Interviewer: Which surface of DNA polymerase III subunit chi, from unclassified Betaproteobacteria, does this antibody Fv cover?

The target is: MTRVDFYFNVSNQLSFACRLIRKVYYDSTINCWEPMLVFCSDKNKLNDFNELLYSFSSLDFLPHIEIGDQLEGKTPIILSQNPWIPVLPRRAKLLLNLDNKICQSFCSFDRVVELVGNMETEKLPAREKFVFYKNRGFEIHNHDIHGKA

The starting Fv, numbered sequentially along each chain, is: VH: DVQLQESGPSLVKPSQTLSLTCSVTGDSDNNYPWSWIRKFPGNRLEYMGYVGLQGTTLYNPSLKSRISITRDTSKNQYYLDLNSVTTEDTATYYCANGPLRYWGQGTLVTVSA VL: DIVLTQSPATLSVTPGNSVSLSCRASQSISKGLHWYQQKSHESPRLLIKASKLRASGIPSRFSGSGSGTDFTLSINSVETEDFGMYFCQQMLQFPFTFGGGTKLEIK

Predicted structure:
Amino acid sequence: MTRVDFYFNVSNQLSFACRLIRKVYYDSTINCWEPMLVFCSDKNKLNDFNELLYSFSSLDFLPHIEIGDQLEGKTPIILSQNPWIPVLPRRAKLLLNLDNKICQSFCSFDRVVELVGNMETEKLPAREKFVFYKNRGFEIHNHDIHGKA
Amino acid sequence: DVQLQESGPSLVKPSQTLSLTCSVTGDSDNNYPWSWIRKFPGNRLEYMGYVGLQGTTLYNPSLKSRISITRDTSKNQYYLDLNSVTTEDTATYYCANGPLRYWGQGTLVTVSA
Amino acid sequence: DIVLTQSPATLSVTPGNSVSLSCRASQSISKGLHWYQQKSHESPRLLIKASKLRASGIPSRFSGSGSGTDFTLSINSVETEDFGMYFCQQMLQFPFTFGGGTKLEIK
Repeated sequence: MTRVDFYFNVSNQLSFACRLIRKVYYDSTINCWEPMLVFCSDKNKLNDFNELLYSFSSLDFLPHIEIGDQLEGKTPIILSQNPWIPVLPRRAKLLLNLDNKICQSFCSFDRVVELVGNMETEKLPAREKFVFYKNRGFEIHNHDIHGKA
Repeated sequence: DVQLQESGPSLVKPSQTLSLTCSVTGDSDNNYPWSWIRKFPGNRLEYMGYVGLQGTTLYNPSLKSRISITRDTSKNQYYLDLNSVTTEDTATYYCANGPLRYWGQGTLVTVSA
Repeated sequence: DIVLTQSPATLSVTPGNSVSLSCRASQSISKGLHWYQQKSHESPRLLIKASKLRASGIPSRFSGSGSGTDFTLSINSVETEDFGMYFCQQMLQFPFTFGGGTKLEIK
């Protein structure tokens, strides 16, 4: 049963996403057997995020690949631009959605993370996503990170 | 800065259990998983496994039935147990943090009758 | 398991000259390759992470390049403190693996 986690008042979405990925990787919520998928349909944004994951912390290394090139690997973090995510060789447990629209394959995951920024242009798409999940009976958990980001 | 120090016996007999302790000082270990690596004679390095922040472990399949890595957060200590050792387990053993940024000094363990 | 093959096994160089060390992966590991230095009686020291990102405190004469299967560590104007062993390591796919090493020695 898919659980949806909304993080509100995220002042820097990509930076927060890096810290979230680091947390779930180091606490073994995700691993080489049960990876996470990061979805972003905007190629430029996904490329920026790919590089940011390497460089956001000089002390850390978060192993990640883009889907389609390395599907045989046991990499814990997989980046995807495609809303119709191909069959992974392993069952991914966590989806991090960087898009303003629903990832169409979200039901394949145990947990979906949605990030909502402070800008009004981000709030309307987020409300649409919230209503989408709520109307379909998914378990929704809200996290206000105001003052933490 | 983080400092790591391995301790334990330098000589272990075949078929016994090799037990090592990694003691961590400086920055808290709460933010990292902790790893064990060994270096065999002839400079071959092997990643053995790690223990995560919540006690979850990941072990090299080559050692899976023999290895145990545990932690005691109250002591900032991490433990390696390697069961049923042979002379082929003779190596220098290192503890390190998850990203392998901080390494201990290493301790040579010889397995000999 | 991903095999990392380092070449040459030994590299003799006069201080002041530049060298390149090679690491080849048995399958693509994207940019997930790291370089370590280990001098006699010391623990390994991270030089380069993610193919090209120098670790904190590493001199600019060290640089890394490559992606996929072929990776290079370059040392511009080798200094006497640079002699020792150099290992590549991948952390993209478990089990994490190391190359066999390149010994950098004085000519």

Designer: It covers helices bearing the target's Tyr26 and Tyr54, the loop containing Leu59, Asp60 and Phe61, and an edge around Lys74. All structures and outcomes here are computer predictions, with nothing measured. Each round modifies the parent sequence, meaning the best design so far.

Interviewer: Do the replacements heavy-chain T56R and light-chain A50G leave binding unchanged?

Designer: No, predicted binding goes down. Arg56 stays against the target's Ser28 and adds a salt bridge to its Glu34. But Ala50 rests on the target's Tyr54 and Phe61, whereas glycine only grazes Phe61. Losing that methyl group may outweigh the new charge pair.

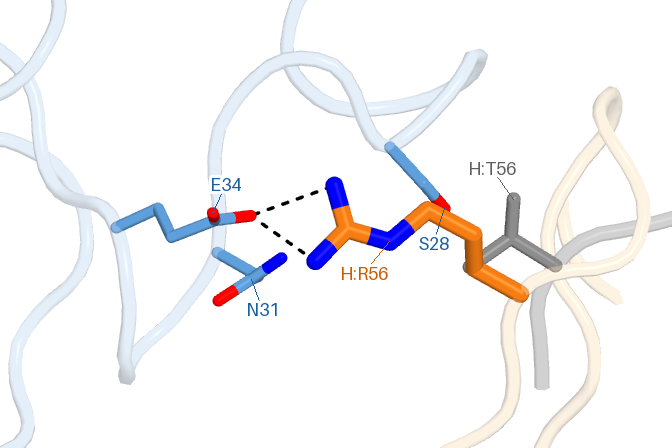
Heavy-chain T56R near the target's Ser28 and Glu34, with old side chains gray, new ones orange and target residues blue. These views use one predicted model apiece and draw its polar contacts as dashes; the text counts only contacts that most of the models share.

Interviewer: Rank heavy-chain L58F with light-chain Q93K against the parent sequence: which binds more strongly?

Designer: The parent sequence, by a wide predicted margin. Leu58 touches the target's Cys32, and Gln93 its Gly73 and Lys74. Placing lysine beside lysine could be repulsive, but the variant has no reliable pose to examine.

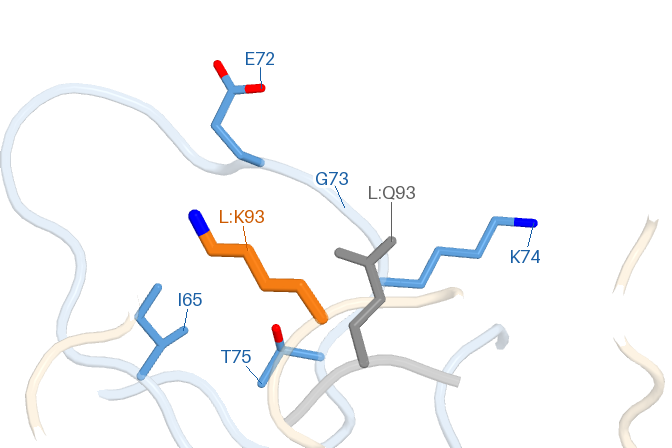
Light-chain Q93K by the target's Gly73 and Lys74.

Interviewer: Would heavy-chain L53P, T56N and R101G make the binder better?

Designer: Probably, yes, and this becomes the parent sequence. Where threonine simply touches the target's Ser28, the Asn56 amide hydrogen-bonds to it and to the Tyr26 backbone. Pro53 keeps leucine's contact with the target's Tyr26 but loses Asp27, while Gly101 largely gives up arginine's contact with Leu59. Heavy-chain Tyr32 also moves from the target's Tyr26 toward Leu59 and Asp60. The hydrogen bonds may help, though no single replacement can take the credit.

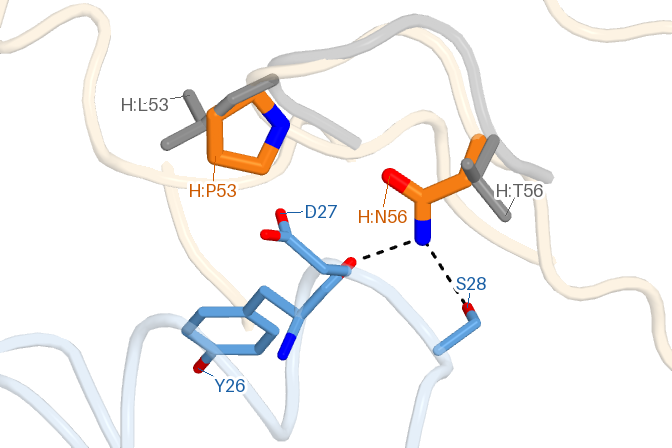
Heavy-chain T56N and L53P near the target's Tyr26, Asp27 and Ser28, with the old binder laid onto the new pose.

Interviewer: Do heavy-chain Y32H and light-chain Q93L leave binding unchanged?

Designer: No, predicted binding goes up, so both join the parent sequence. Tyr32 contacts the target's Arg22, Leu59 and Asp60 and hydrogen-bonds to Ser57. The smaller His32 keeps Leu59 and hydrogen-bonds to Asp60, plausibly suiting that acidic spot. Leu93, like glutamine, lies along the target's Lys74, and neighboring light-chain Leu92 now reaches Phe61. Either replacement could be responsible.

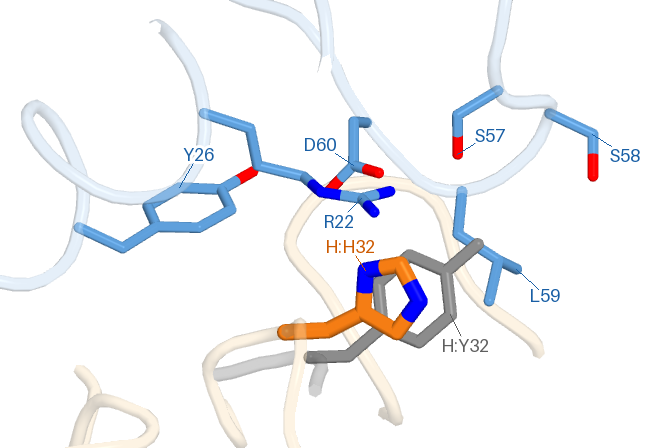
Heavy-chain Y32H among the target's Arg22, Ser57, Leu59 and Asp60.

Interviewer: How does light-chain S30A with G32H rank against the parent sequence?

Designer: The parent sequence is predicted to bind more strongly. Position 30 makes little contact either way. Gly32 just brushes the target's Phe61, while histidine reaches Tyr54, Pro63 and His64, hydrogen-bonding to the His64 backbone. However, light-chain Leu92 loses the target's Phe61, so the added bulk may disturb existing packing.

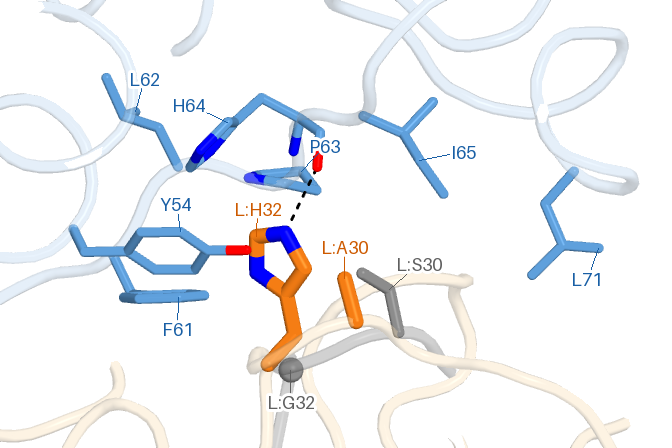
Light-chain G32H and S30A near the target's Tyr54, Phe61, Pro63 and His64.

Interviewer: Would heavy-chain N31D with light-chain G32H and L53F improve the binder?

Designer: Probably not; it looks far worse. Asn31 rests against the target's Arg22, but aspartate hardly reaches it despite the opposite charge. Phe53 retains leucine's contacts with the target's Tyr54 and Ser55. Light-chain His32 again bonds to the target's His64 backbone, and light-chain Leu92 again loses Phe61, reinforcing the suspicion of crowding.

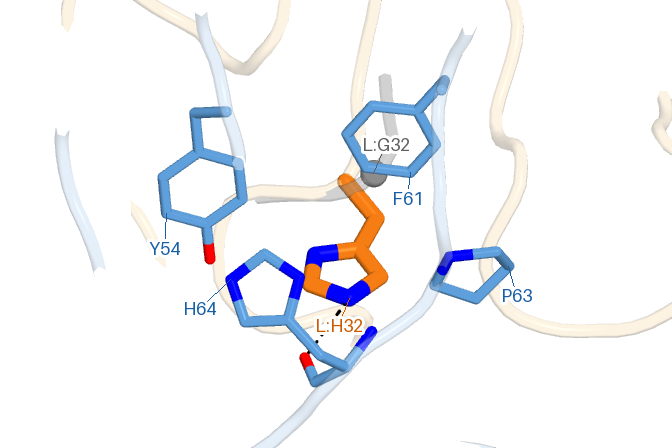
Light-chain G32H beside the target's Phe61, Pro63 and His64.

Interviewer: Is binding unchanged by light-chain S28M and H34F?

Designer: No, predicted binding drops sharply. Serine and methionine both merely skim the target's Gln70. Phe34 meets the target's Phe61, as histidine does, but heavy-chain Leu100 loses its backbone hydrogen bond to Leu59, and light-chain Leu92 loses Phe61 and Leu71. A larger, nonpolar ring may unsettle this region.

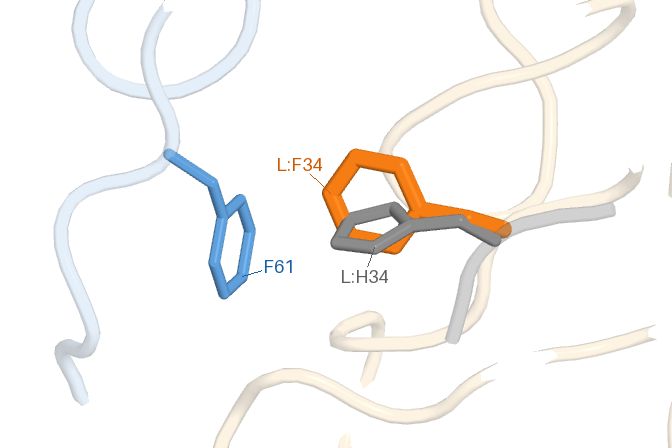
Light-chain H34F against the target's Phe61.

Interviewer: Which binds more strongly, the parent sequence or a variant with heavy-chain Y50F and L100V?

Designer: Neither; they look about equivalent in the predictions, so the parent sequence stays. Either ring at 50 scarcely meets the target's Tyr26. Val100 trades leucine's contact with the target's Phe61 for Asp60 but preserves the backbone bond to Leu59. Light-chain Leu92 loses Phe61 here too, so that loss need not be costly by itself.

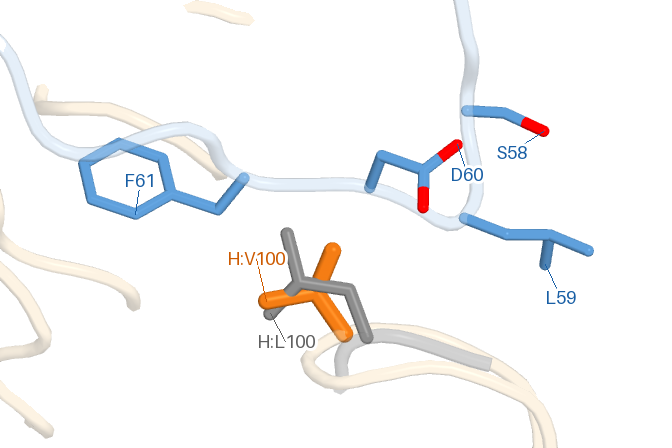
Heavy-chain L100V by the target's Leu59, Asp60 and Phe61.

Interviewer: Would light-chain S28F and H34L make a better binder?

Designer: Probably not; it looks worse. Phe28 covers the target's Asp69, Gln70 and Leu71, far more than serine does. But Leu34 nearly loses histidine's contact with the target's Phe61, and light-chain Ala50 and Leu92 lose it too. Gains at the edge apparently cannot repay a looser center.

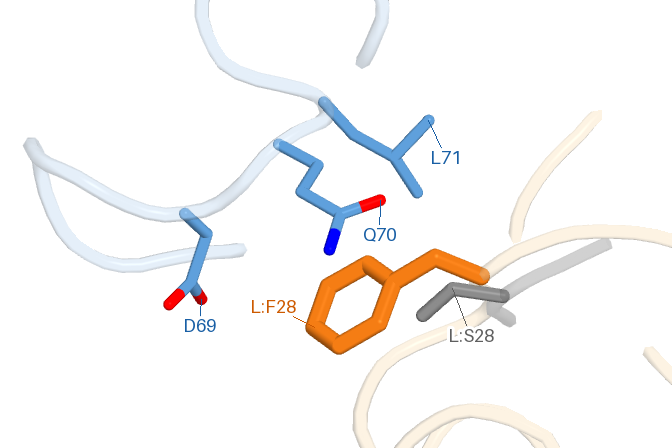
Light-chain S28F beside the target's Asp69, Gln70 and Leu71.

Interviewer: Do heavy-chain L100I and light-chain H34Y leave binding as it is?

Designer: No, predicted binding falls a long way. Ile100 makes the same contacts as the tolerated valine, which casts suspicion on Tyr34. That ring still touches the target's Phe61, but the pose shifts, breaking hydrogen bonds from heavy-chain His32 to the target's Asp60 and from light-chain Lys49 to its Tyr54 backbone.

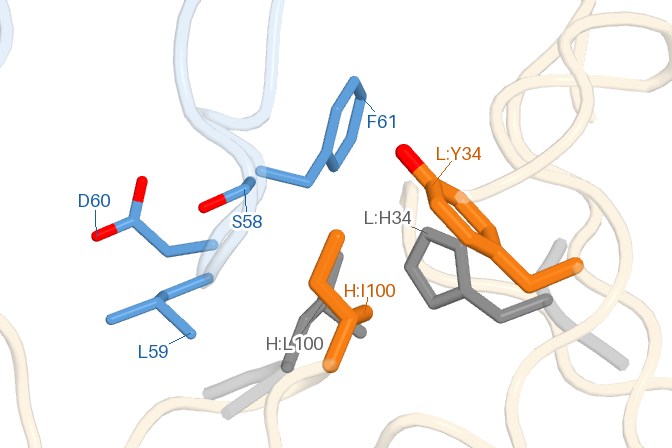
Heavy-chain L100I and light-chain H34Y near the target's Leu59, Asp60 and Phe61.

Interviewer: Rank heavy-chain P33E with light-chain L92V against the parent sequence.

Designer: The parent sequence appears much stronger in the predictions. Glu33 keeps proline's contact with the target's Tyr26 and adds Phe61, placing a charge among aromatic rings. Val92 exchanges leucine's packing against the target's Phe61, Pro63, Leu71 and Thr75 for His64, Ile65 and a backbone bond to Thr75. The binder shifts, and heavy-chain Leu100 loses its bond to the target's Leu59.

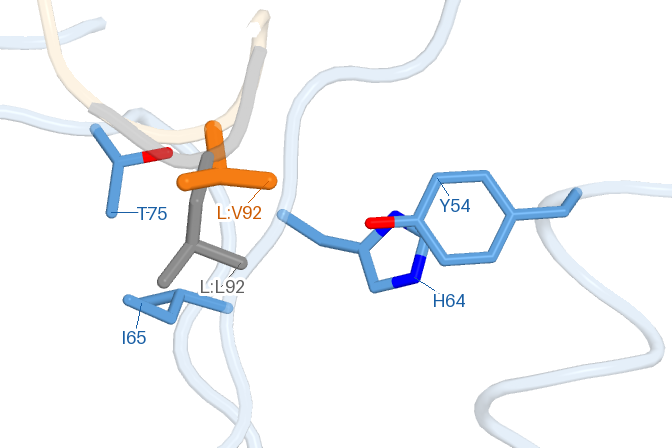
Light-chain L92V near the target's His64, Ile65 and Thr75, with the old binder laid onto the new pose.

Interviewer: Would heavy-chain G101S and light-chain G32K help?

Designer: Probably not; it looks much worse. The glycines sit lightly against the target's Leu59 and Phe61, respectively. Lysine might crowd the site, as histidine seems to, but the variant's placement is too uncertain to tell.

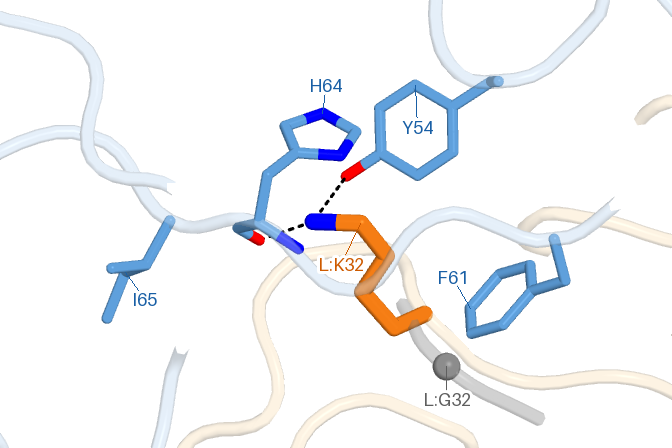
Light-chain G32K near the target's Tyr54, Phe61 and His64.

Interviewer: Does binding hold steady with heavy-chain P33E and light-chain K31Y?

Designer: No, it is predicted to fall steeply. Tyr31, like lysine, lies against the target's Tyr54, and Glu33 stays on its Tyr26. Heavy-chain Leu100 loses its bond to the target's Leu59, as in the earlier P33E round, suggesting that rigid, uncharged proline helps position the heavy-chain loops.

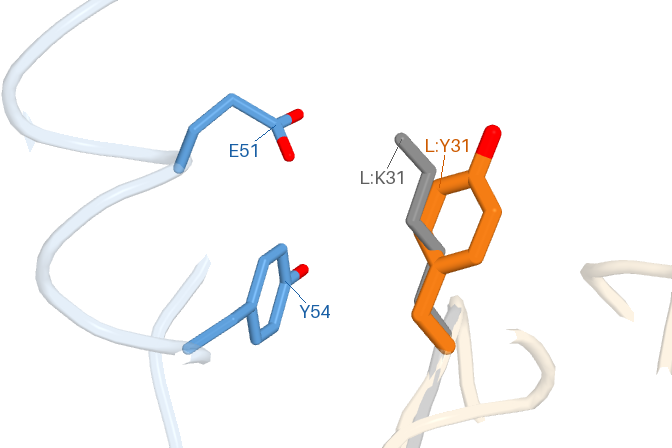
Light-chain K31Y near the target's Glu51 and Tyr54.

Interviewer: How does heavy-chain L100M with light-chain S30F and A50R compare with the parent sequence?

Designer: The parent sequence is predicted to bind far more strongly. Leu100 contacts the target's Leu59 and Phe61, Ser30 is peripheral, and Ala50 nestles against the target's Tyr54 and Phe61. Arginine may not fit there, but no dependable pose emerges to confirm it.

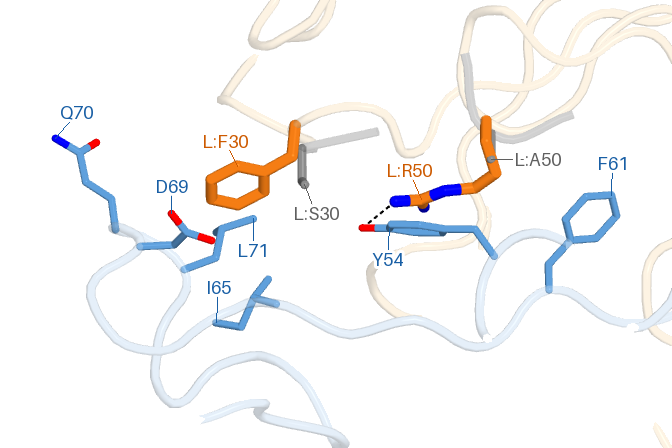
Light-chain A50R and S30F near the target's Tyr54, Phe61 and Leu71.

Interviewer: Would heavy-chain H32G and P33K with light-chain M91I improve things?

Designer: Probably not; it looks far worse. Glycine removes the side chain that bonds to the target's Asp60, lysine puts a charge where proline meets its Tyr26, and isoleucine adds branching where methionine meets its Phe61. The model cannot place this variant with confidence, so the cause remains open.

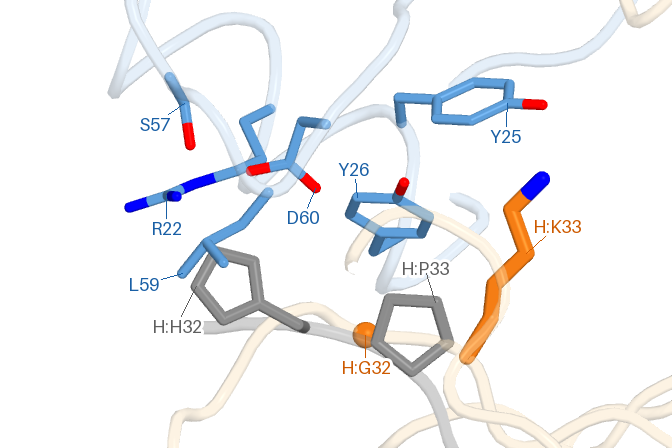
Heavy-chain H32G and P33K near the target's Tyr26, Leu59 and Asp60.

Interviewer: Which design is best overall?

Designer: The one carrying heavy-chain Y32H, L53P, T56N and R101G with light-chain Q93L. Its modelled interface is confident, and its predicted binding is far better than the starting design's.

Its sequence is: VH: DVQLQESGPSLVKPSQTLSLTCSVTGDSDNNHPWSWIRKFPGNRLEYMGYVGPQGNTLYNPSLKSRISITRDTSKNQYYLDLNSVTTEDTATYYCANGPLGYWGQGTLVTVSA VL: DIVLTQSPATLSVTPGNSVSLSCRASQSISKGLHWYQQKSHESPRLLIKASKLRASGIPSRFSGSGSGTDFTLSINSVETEDFGMYFCQQMLLFPFTFGGGTKLEIK

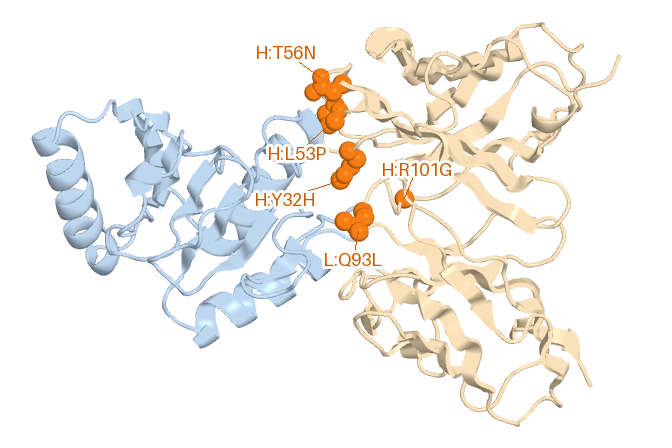
The final complex, with the target pale blue, the binder pale orange and side chains that differ from the start as orange spheres.

Interviewer: What does this target want from a binder?

Designer: The predictions favor close packing around the target's Phe61, supplied by light-chain His34, small Ala50, nonpolar Met91 and Leu92, and leucine or valine at heavy-chain 100, with glycine at light-chain 32 leaving room. They favor hydrogen bonds from heavy-chain 100 to the target's Leu59 backbone, from heavy-chain His32 to its Asp60, and from light-chain Lys49 to its Tyr54, Ser57 and Asp60 backbone. Around the target's Tyr26 and Asp27, they favor heavy-chain prolines at 33 and 53 and a polar Asn56.

They disfavor charge at heavy-chain 33, bulk at light-chain 32, replacing light-chain His34 or Ala50, and gaining edge contacts at the center's expense. Because replacements always come in combination, each preference remains an inference.